# A nanobody interface with a DUF3140 domain

The starting design was a 114-residue nanobody modelled against a DUF3140 domain-containing protein from *Thioclava*. Every structure and binding outcome described here came from computation, not from experiment.

Target sequence: MTQDEQRDILDDWHDLMNMKPAELEAWLDTEESRSACAMLGQNGQLTALKVLELARLKPTDLTAAEWSKMREITFDIERTLAAGRPADLSQQAAWRYALMNCGHDPLRY

Starting nanobody: DVQLQESGGGLVQAGGSLRLSCAASGSLSSMKYVGWWRQAPGKEREFVARIRSDGRTKLADSVKGRFTISIDSAENTLALQMNRLKPEDTAVYYCFAYDNPFYWGQGTQVTVSS

Computed backbone of the complex, before any changes:
Amino acid sequence: MTQDEQRDILDDWHDLMNMKPAELEAWLDTEESRSACAMLGQNGQLTALKVLELARLKPTDLTAAEWSKMREITFDIERTLAAGRPADLSQQAAWRYALMNCGHDPLRY
Amino acid sequence: DVQLQESGGGLVQAGGSLRLSCAASGSLSSMKYVGWWRQAPGKEREFVARIRSDGRTKLADSVKGRFTISIDSAENTLALQMNRLKPEDTAVYYCFAYDNPFYWGQGTQVTVSS
Repeated sequence: MTQDEQRDILDDWHDLMNMKPAELEAWLDTEESRSACAMLGQNGQLTALKVLELARLKPTDLTAAEWSKMREITFDIERTLAAGRPADLSQQAAWRYALMNCGHDPLRY
Repeated sequence: DVQLQESGGGLVQAGGSLRLSCAASGSLSSMKYVGWWRQAPGKEREFVARIRSDGRTKLADSVKGRFTISIDSAENTLALQMNRLKPEDTAVYYCFAYDNPFYWGQGTQVTVSS
């Protein structure tokens, strides 16, 4: 992975991760977070925990696997947003909560 | 609130070229990044290309070497130059801009005949 690719990953991460670590930790304590469908696996909260772990690391300390995971998470956020906000209100909530388990609140300005 | 409008789609033979444009109601150069996604019939939307405010670009592997993305700051338009088009490039192409939230255009149809 090149330095240019790493810079892009970091910039995407900072641009898309709009929930602060403390906010994401508080979100994990909610029933909505526990019930949200996983975007990257079986349990969306596992993704949120991984986001918290990655957010604590300095870029110089990231392994190749951690760089790849950051790219995967940011791309899954973008792909979920590109699929569009569902018209059905219950599906809108599930869509938002799945994104929040990745560290992105799509309703935050 | 940014509004985006695509143009330049159409029918072209394989090997041909098209240039898509996206006009914006707000400054594209002030966005974190802008770009294109596409959706072929029966498929999920697929990333095509994006450009950041500092000029860095990212393109999907399937279009590298064939597509070029650019911003004309004076005209406030985003462009996608598509060369050596293949039937697999047939899709609705969507312009997007990101500065939290994402802004999306309505789409323009590109059809590449064999």

Residues are numbered sequentially along each chain, not by an antibody scheme. The nanobody's CDR1 and CDR2 loops faced an acidic target helix carrying Asp8, Asp11, Asp12 and Asp15. Framework residues, including Trp37, Phe47 and Trp104, covered a second helical stretch from the target's Phe75 to Ala82, while CDR3 reached the target's Leu16, Leu81, Asn18 and C-terminal loop. Each variant was made from, and compared with, the best design so far, called the working design.

## CDR3 and its neighbouring loops

The first variant had asparagine in place of Asp54, which formed a salt bridge with the target's Arg7, and arginine in place of Tyr98, which lay against the target's Asp15 and Leu16 and hydrogen-bonded to the Asp15 backbone. What followed was a predicted impairment of binding. Both new side chains only grazed the target, and neighbouring CDR3 contacts were lost, suggesting that the aromatic ring had helped to seat the loop.

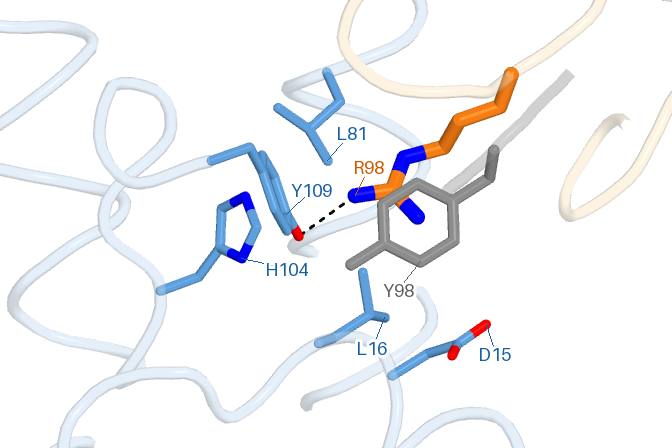
Arginine (orange) in place of Tyr98 (gray), with target residues in blue, including Asp15, Leu16 and His104. Here and below, any dashes link polar atoms that lie close in one sampled model; the text counts only contacts that most of the models share.

Next came lysine in place of Thr57, which had no lasting contact, and arginine in place of Asn100, which hydrogen-bonded to the target's Asn18 and Arg108 backbone. As far as predicted binding went, the pair was severely detrimental. No reliable pose emerged. A long cation may have been unwelcome beside the target's Arg108.

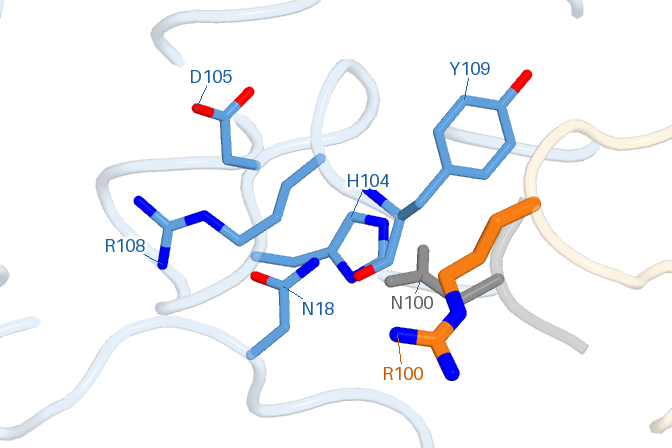
Arginine in place of Asn100, near the target's Asn18, Asp105 and Arg108.

Alanine in place of Asn100 was then combined with asparagine in place of Tyr33, a hydrogen-bond partner of the target's Glu78. The computed effect on binding, judged against the working design, was a reduction. Asn33 only brushed the target's Asp15 and Ala100 held no stable contact, so both side chains were probably too short to replace the lost bonds.

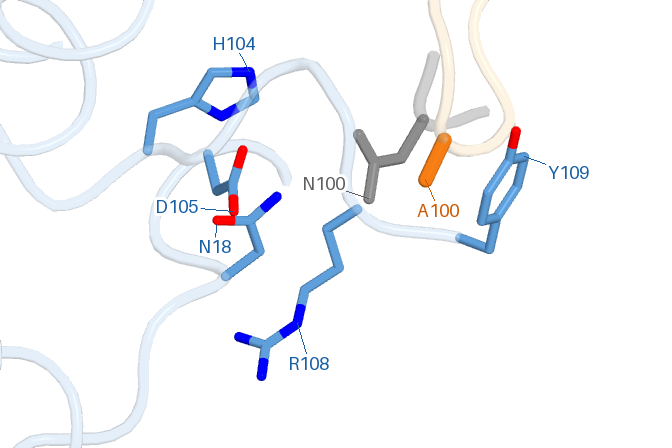
Alanine in place of Asn100, near the target's Asn18 and Arg108.

## The acidic helix and the contacts flanking it

Phenylalanine in place of Tyr33 removed the hydroxyl that met the target's Glu78, while isoleucine in place of Arg52 removed a side chain that rested on the target's Asp11 and paired with Asp12 and Asp15. In the model, these changes seemed to diminish affinity sharply. The complex could not be placed with confidence, plausibly because hydrocarbon now faced carboxylates that needed polar partners.

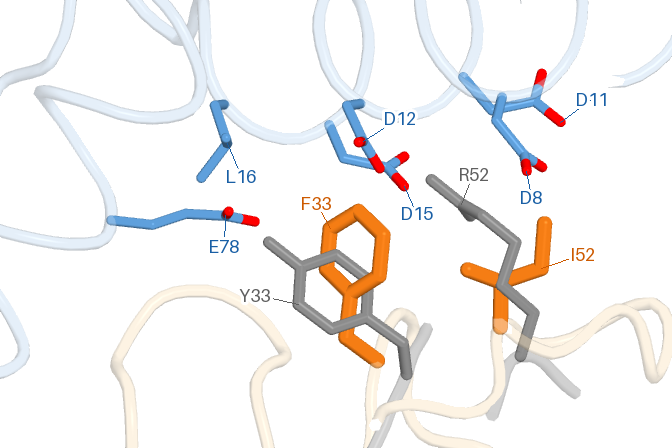
Isoleucine in place of Arg52 and phenylalanine in place of Tyr33, laid onto the earlier pose near the target's Asp12, Asp15 and Glu78.

Serine in place of Arg52 was tested with alanine in place of Phe102, whose ring touched the target's Leu16 and Leu81. This variant showed much poorer predicted binding and had no dependable pose. Serine, though polar, lacks arginine's reach and charge, and the loss of hydrophobic contact at position 102 may have added to the cost.

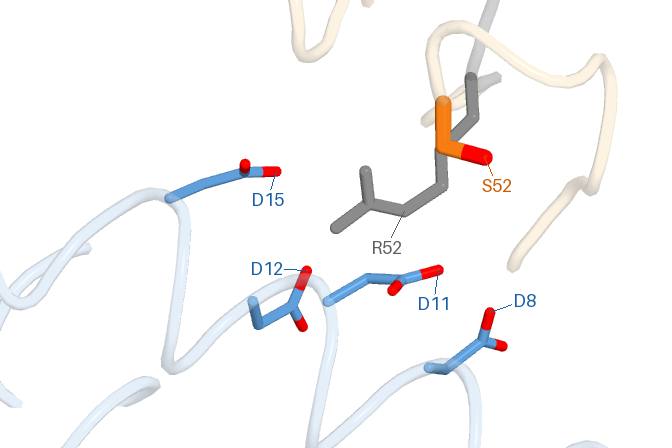
Serine in place of Arg52, laid onto the earlier pose near the target's Asp11, Asp12 and Asp15.

The binder was next given tyrosine in place of both Lys32 and Arg56. The lysine had paired with the target's Asp15, and the arginine with its Asp8 and Asp11, despite lying against the like-charged Arg7. A large impairment of binding was predicted. The docking became uncertain, most likely because so much charge complementary to the helix had gone.

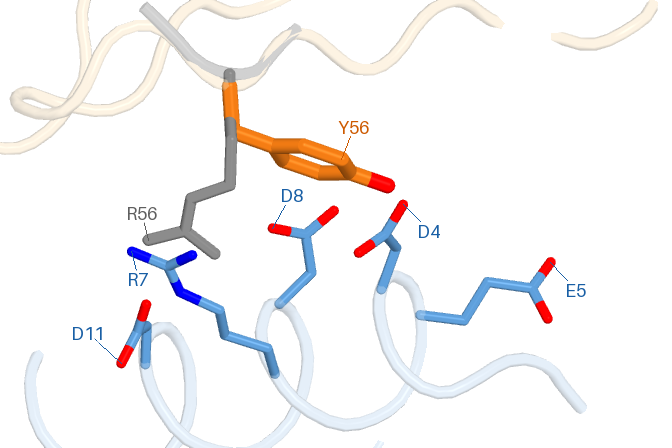
Tyrosine in place of Arg56, laid onto the earlier pose near the target's Arg7, Asp8 and Asp11.

Lysine in place of Asn100, the partner of the target's Asn18 and Arg108, was tried alone. For predicted binding it was strongly detrimental. Lys100 leaned on the target's Tyr109 without making the old hydrogen bonds, and the binder's Arg52 and Tyr98 also lost packing. This single change supported the inference that a long, positive side chain did not suit the site.

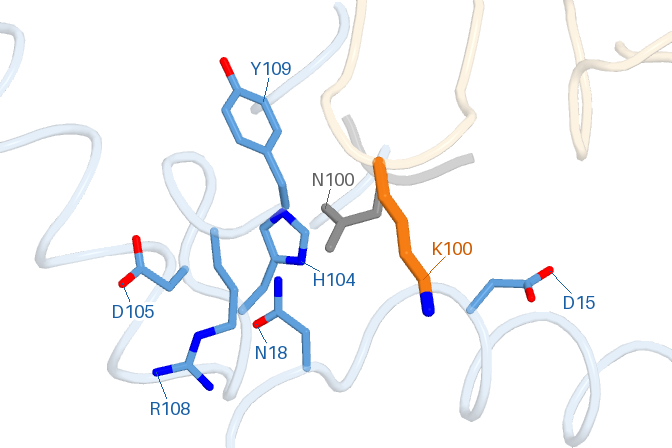
Lysine in place of Asn100, near the target's Asn18, Arg108 and Tyr109.

Another variant combined leucine in place of Arg52 with aspartate in place of Tyr98, both former contacts of the target's Asp15. The computed effect on binding was a steep reduction, and no trustworthy pose was found. Removing a cation and adding an anion near the same acidic helix probably worked against association.

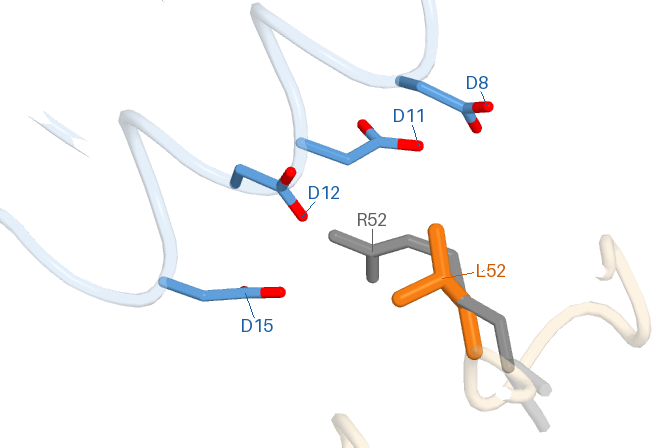
Leucine in place of Arg52, laid onto the earlier pose near the target's Asp11, Asp12 and Asp15.

Tryptophan in place of Phe102 enlarged the ring that touched the target's Leu16 and Leu81. It seemed to leave predicted affinity intact, and was not retained. Trp102 contacted the target's Glu78 and Leu81, apparently trading one contact for another without gain.

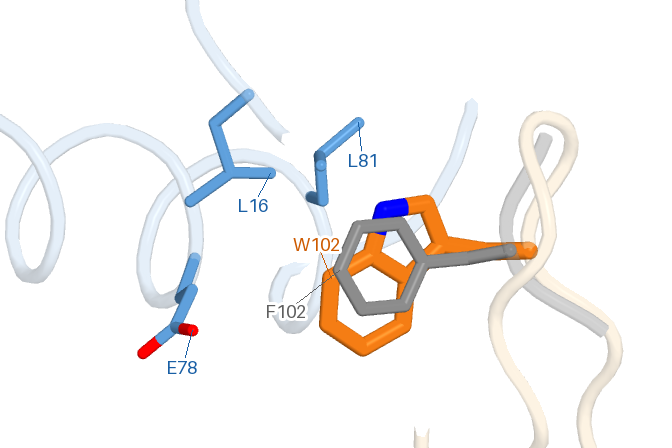
Tryptophan in place of Phe102, near the target's Leu16, Glu78 and Leu81.

Threonine in place of Asp54 and glutamine in place of Arg56 neutralised the residues paired with the target's Arg7 and with its Asp8 and Asp11, respectively. The variant showed poorer modelled binding. Thr54 made no persistent contact and Gln56 only skimmed the target's Asp4 and Asp8, suggesting that polarity was no substitute for charge here.

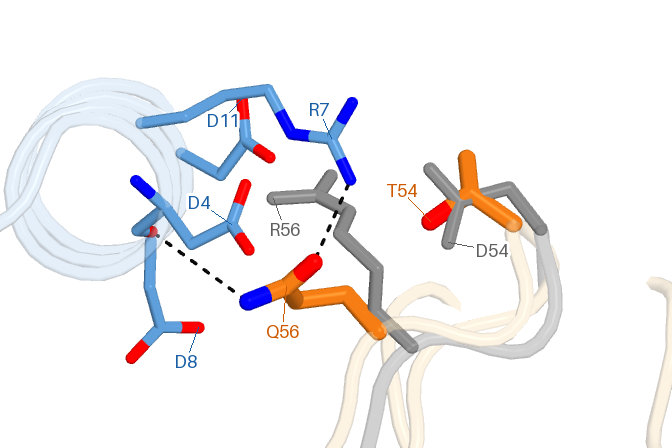
Glutamine in place of Arg56 and threonine in place of Asp54, near the target's Asp4, Arg7, Asp8 and Asp11.

## Around the target's Glu78, Leu81 and C-terminal loop

The binder was then changed by arginine in place of Tyr33, the hydrogen-bond partner of the target's Glu78. No net effect on binding was predicted, and the starting design remained the working design. Arg33 formed salt bridges with the target's Asp12, Asp15 and Glu78. The cost of stripping water from these charges may have offset their attraction.

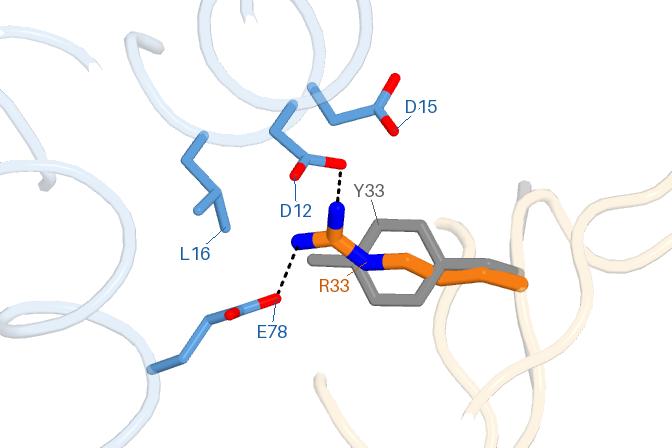
Arginine in place of Tyr33, near the target's Asp12, Asp15 and Glu78.

Lysine in place of Tyr33 was paired with methionine in place of Asn100, replacing the hydrogen-bond partners of the target's Glu78, Asn18 and Arg108. For predicted binding the combination was neutral, and it was set aside. Lys33 bridged the target's Asp12 and Glu78, and Met100 rested on its Asn18, while the binder's Lys32, Arg50 and Phe102 lost contacts. Gains and losses may have balanced, but position 100 could apparently accept a long, uncharged side chain.

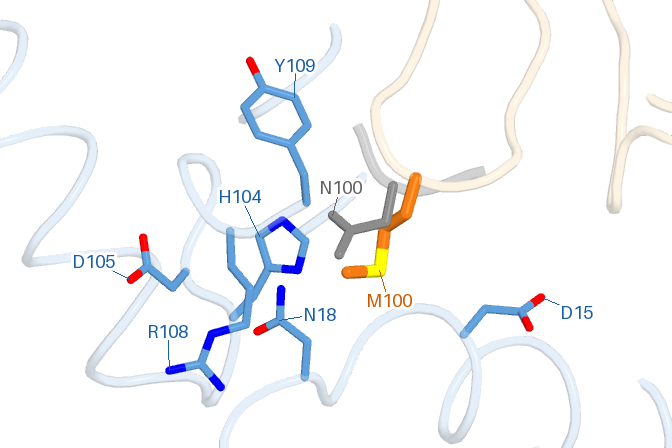
Methionine in place of Asn100, near the target's Asn18, Arg108 and Tyr109.

Methionine in place of Phe102 put a flexible chain where the ring had met the target's Leu16 and Leu81. The predicted effect on binding was an improvement, and this variant became the working design. Met102 touched only the target's Leu81, so the contacts did not explain the gain, although flexibility may have eased the fit.

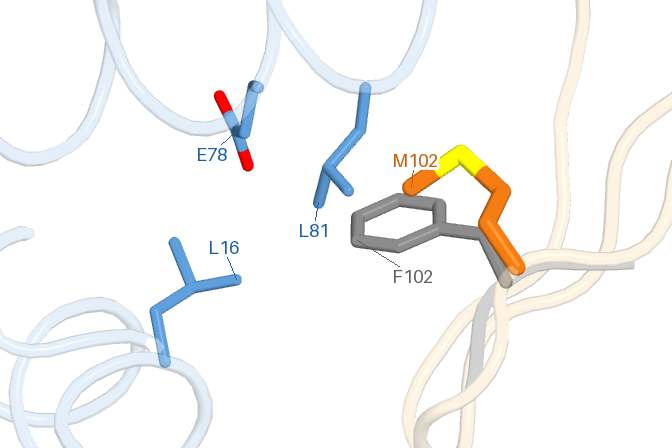
Methionine in place of Phe102, near the target's Leu16, Glu78 and Leu81.

Lysine in place of Asn100 was revisited in this background, where the asparagine hydrogen-bonded to the backbone of the target's Asp105 and Arg108. The change seemed to diminish computed affinity greatly. Lys100 again lay against the target's Tyr109, and a new salt bridge from the binder's Arg50 to the target's Glu78 did not compensate. Because methionine had been tolerated, charge was a likelier cause than length.

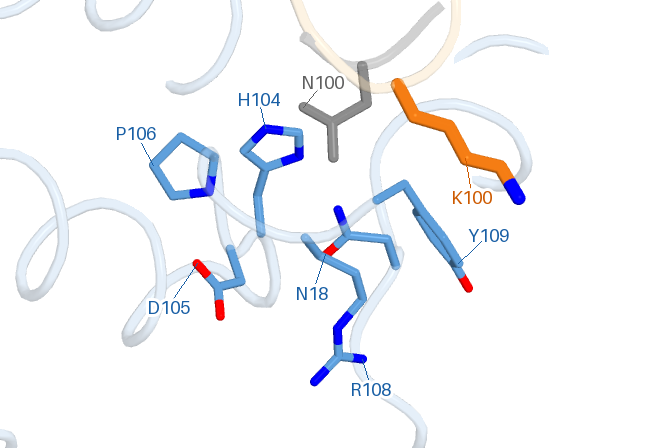
Lysine in place of Asn100, near the target's Asp105, Arg108 and Tyr109.

## CDR1 and CDR2 across the two helices

Phenylalanine in place of Tyr33, which bonded to the target's Glu78, was combined with glutamate in place of Arg50, which paired with the target's Asp12. This variant showed poorer predicted binding. The nanobody adopted a different pose, with Glu50 bridging to the target's Arg79 and Phe33 against its Glu78, Arg79 and Ala82. The charge reversal probably pushed the binder away from the acidic helix.

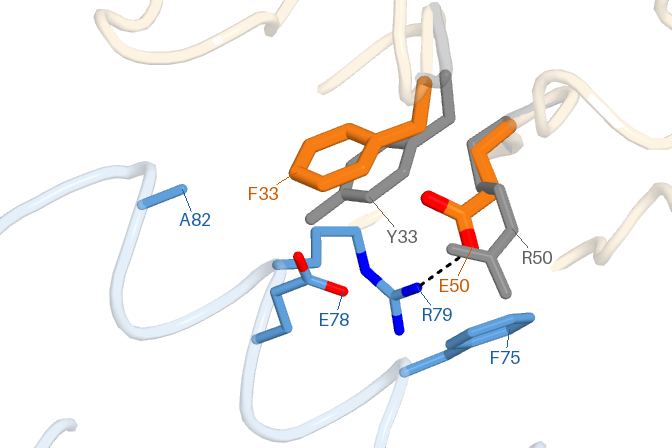
Phenylalanine in place of Tyr33 and glutamate in place of Arg50, with the old binder laid onto the new pose near the target's Glu78, Arg79 and Ala82.

Arginine in place of Tyr33, the partner of the target's Glu78, returned alongside serine in place of Asp54, which by now had no stable contact. What followed was a predicted enhancement of binding, and both changes were carried forward. Arg33 again bridged the target's Asp12, Asp15 and Glu78, while Ser54 made no lasting contact in this model. The binder's Arg52 moved its salt bridge from the target's Asp12 to Asp11, and its Lys58 took up Asp12. Arg33 alone had been neutral, so removing an unpaired negative charge may have mattered, though the Met102 background also differed.

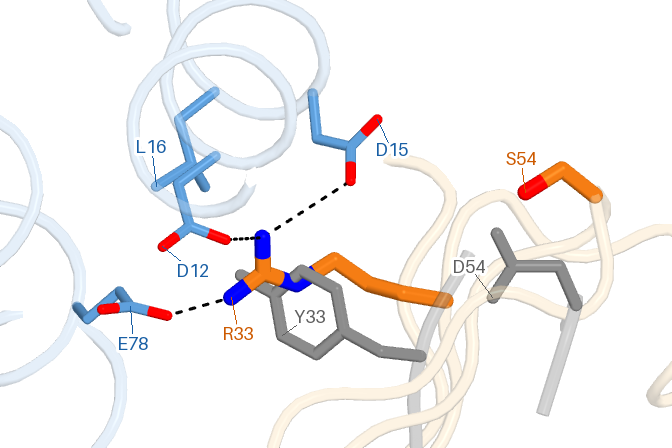
Arginine in place of Tyr33 and serine in place of Asp54, with the target's Asp12, Asp15, Leu16 and Glu78.

Lysine was then introduced in place of both Arg50, which paired with the target's Asp12, and Thr57, which grazed its Asp8. As far as predicted binding went, the pair was beneficial, and it joined the working design. Lys50 linked the target's Asp12 and Glu78, whereas Lys57 found no regular partner. The binder's Arg33 gained contact with the target's Leu16, and its Arg52 gave up salt bridges to Asp11 and Asp15 for one to Asp8. Better distributed charge, or simply more of it, could account for the gain.

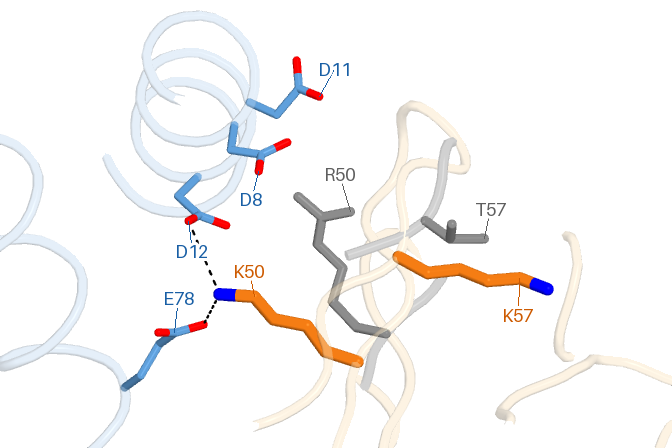
Lysine in place of Arg50 and Thr57, with the target's Asp8, Asp11, Asp12 and Glu78.

Proline in place of Arg33, which bridged the target's Asp12, Asp15 and Glu78, was tested with histidine in place of Arg56, which paired with its Asp4, Asp8 and Asp11. The computed effect on binding, judged against the working design, was a reduction. Pro33 merely rested on the target's Asp15, His56 hydrogen-bonded to its Arg7 and Asp11, and the CDR3 contacts shifted. These weaker interactions apparently could not replace the salt bridges.

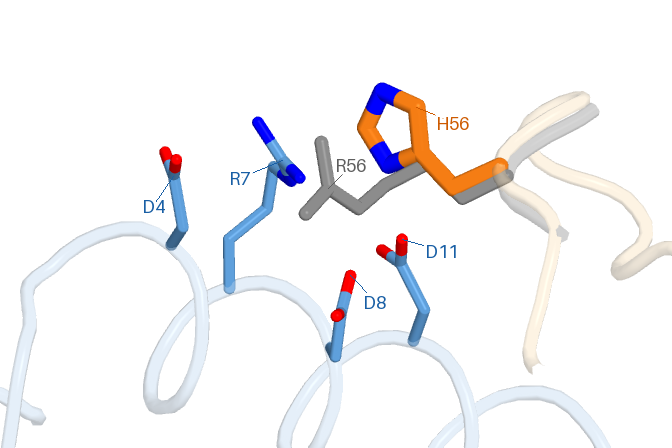
Histidine in place of Arg56, near the target's Asp4, Arg7, Asp8 and Asp11.

## The interface as a whole

The best design carried Arg33, Lys50, Ser54, Lys57 and Met102. It was predicted to bind far better than the starting design, with a confidently modelled interface in which Ser53 and Ser54 hydrogen-bonded to the target's Asp15 and Asp11, respectively.

Final nanobody: DVQLQESGGGLVQAGGSLRLSCAASGSLSSMKRVGWWRQAPGKEREFVAKIRSSGRKKLADSVKGRFTISIDSAENTLALQMNRLKPEDTAVYYCFAYDNPMYWGQGTQVTVSS

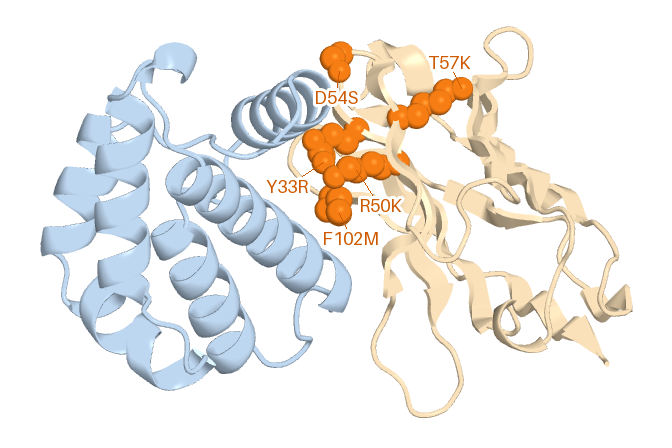
The final complex, with the target in pale blue, the binder in pale orange and the side chains that differ from the start as orange spheres.

The predictions favoured a binder that met this target's acidic surface with long, positive side chains. Arg33 and Lys50 spanned the target's Asp12 and Glu78, while Arg52 and Arg56 followed the helix from Asp12 back to Asp4. Every variant lacking either of the latter arginines fared worse, although each carried a second change. A small, neutral serine suited position 54 in this setting.

Beside that charged patch, the predictions favoured uncharged residues: Tyr98 against the target's Leu16 and His104, Met102 against its Leu81, and Asn100 bonding to the backbone of its C-terminal loop. The framework's Trp37 and Trp104, which were never varied, covered the helix around the target's Ala82. The models argued against charge at position 98, acidic residues at position 50 and neutral replacements at positions 52 and 56. Despite the target's general preference for cations, they argued most directly against positive charge at position 100.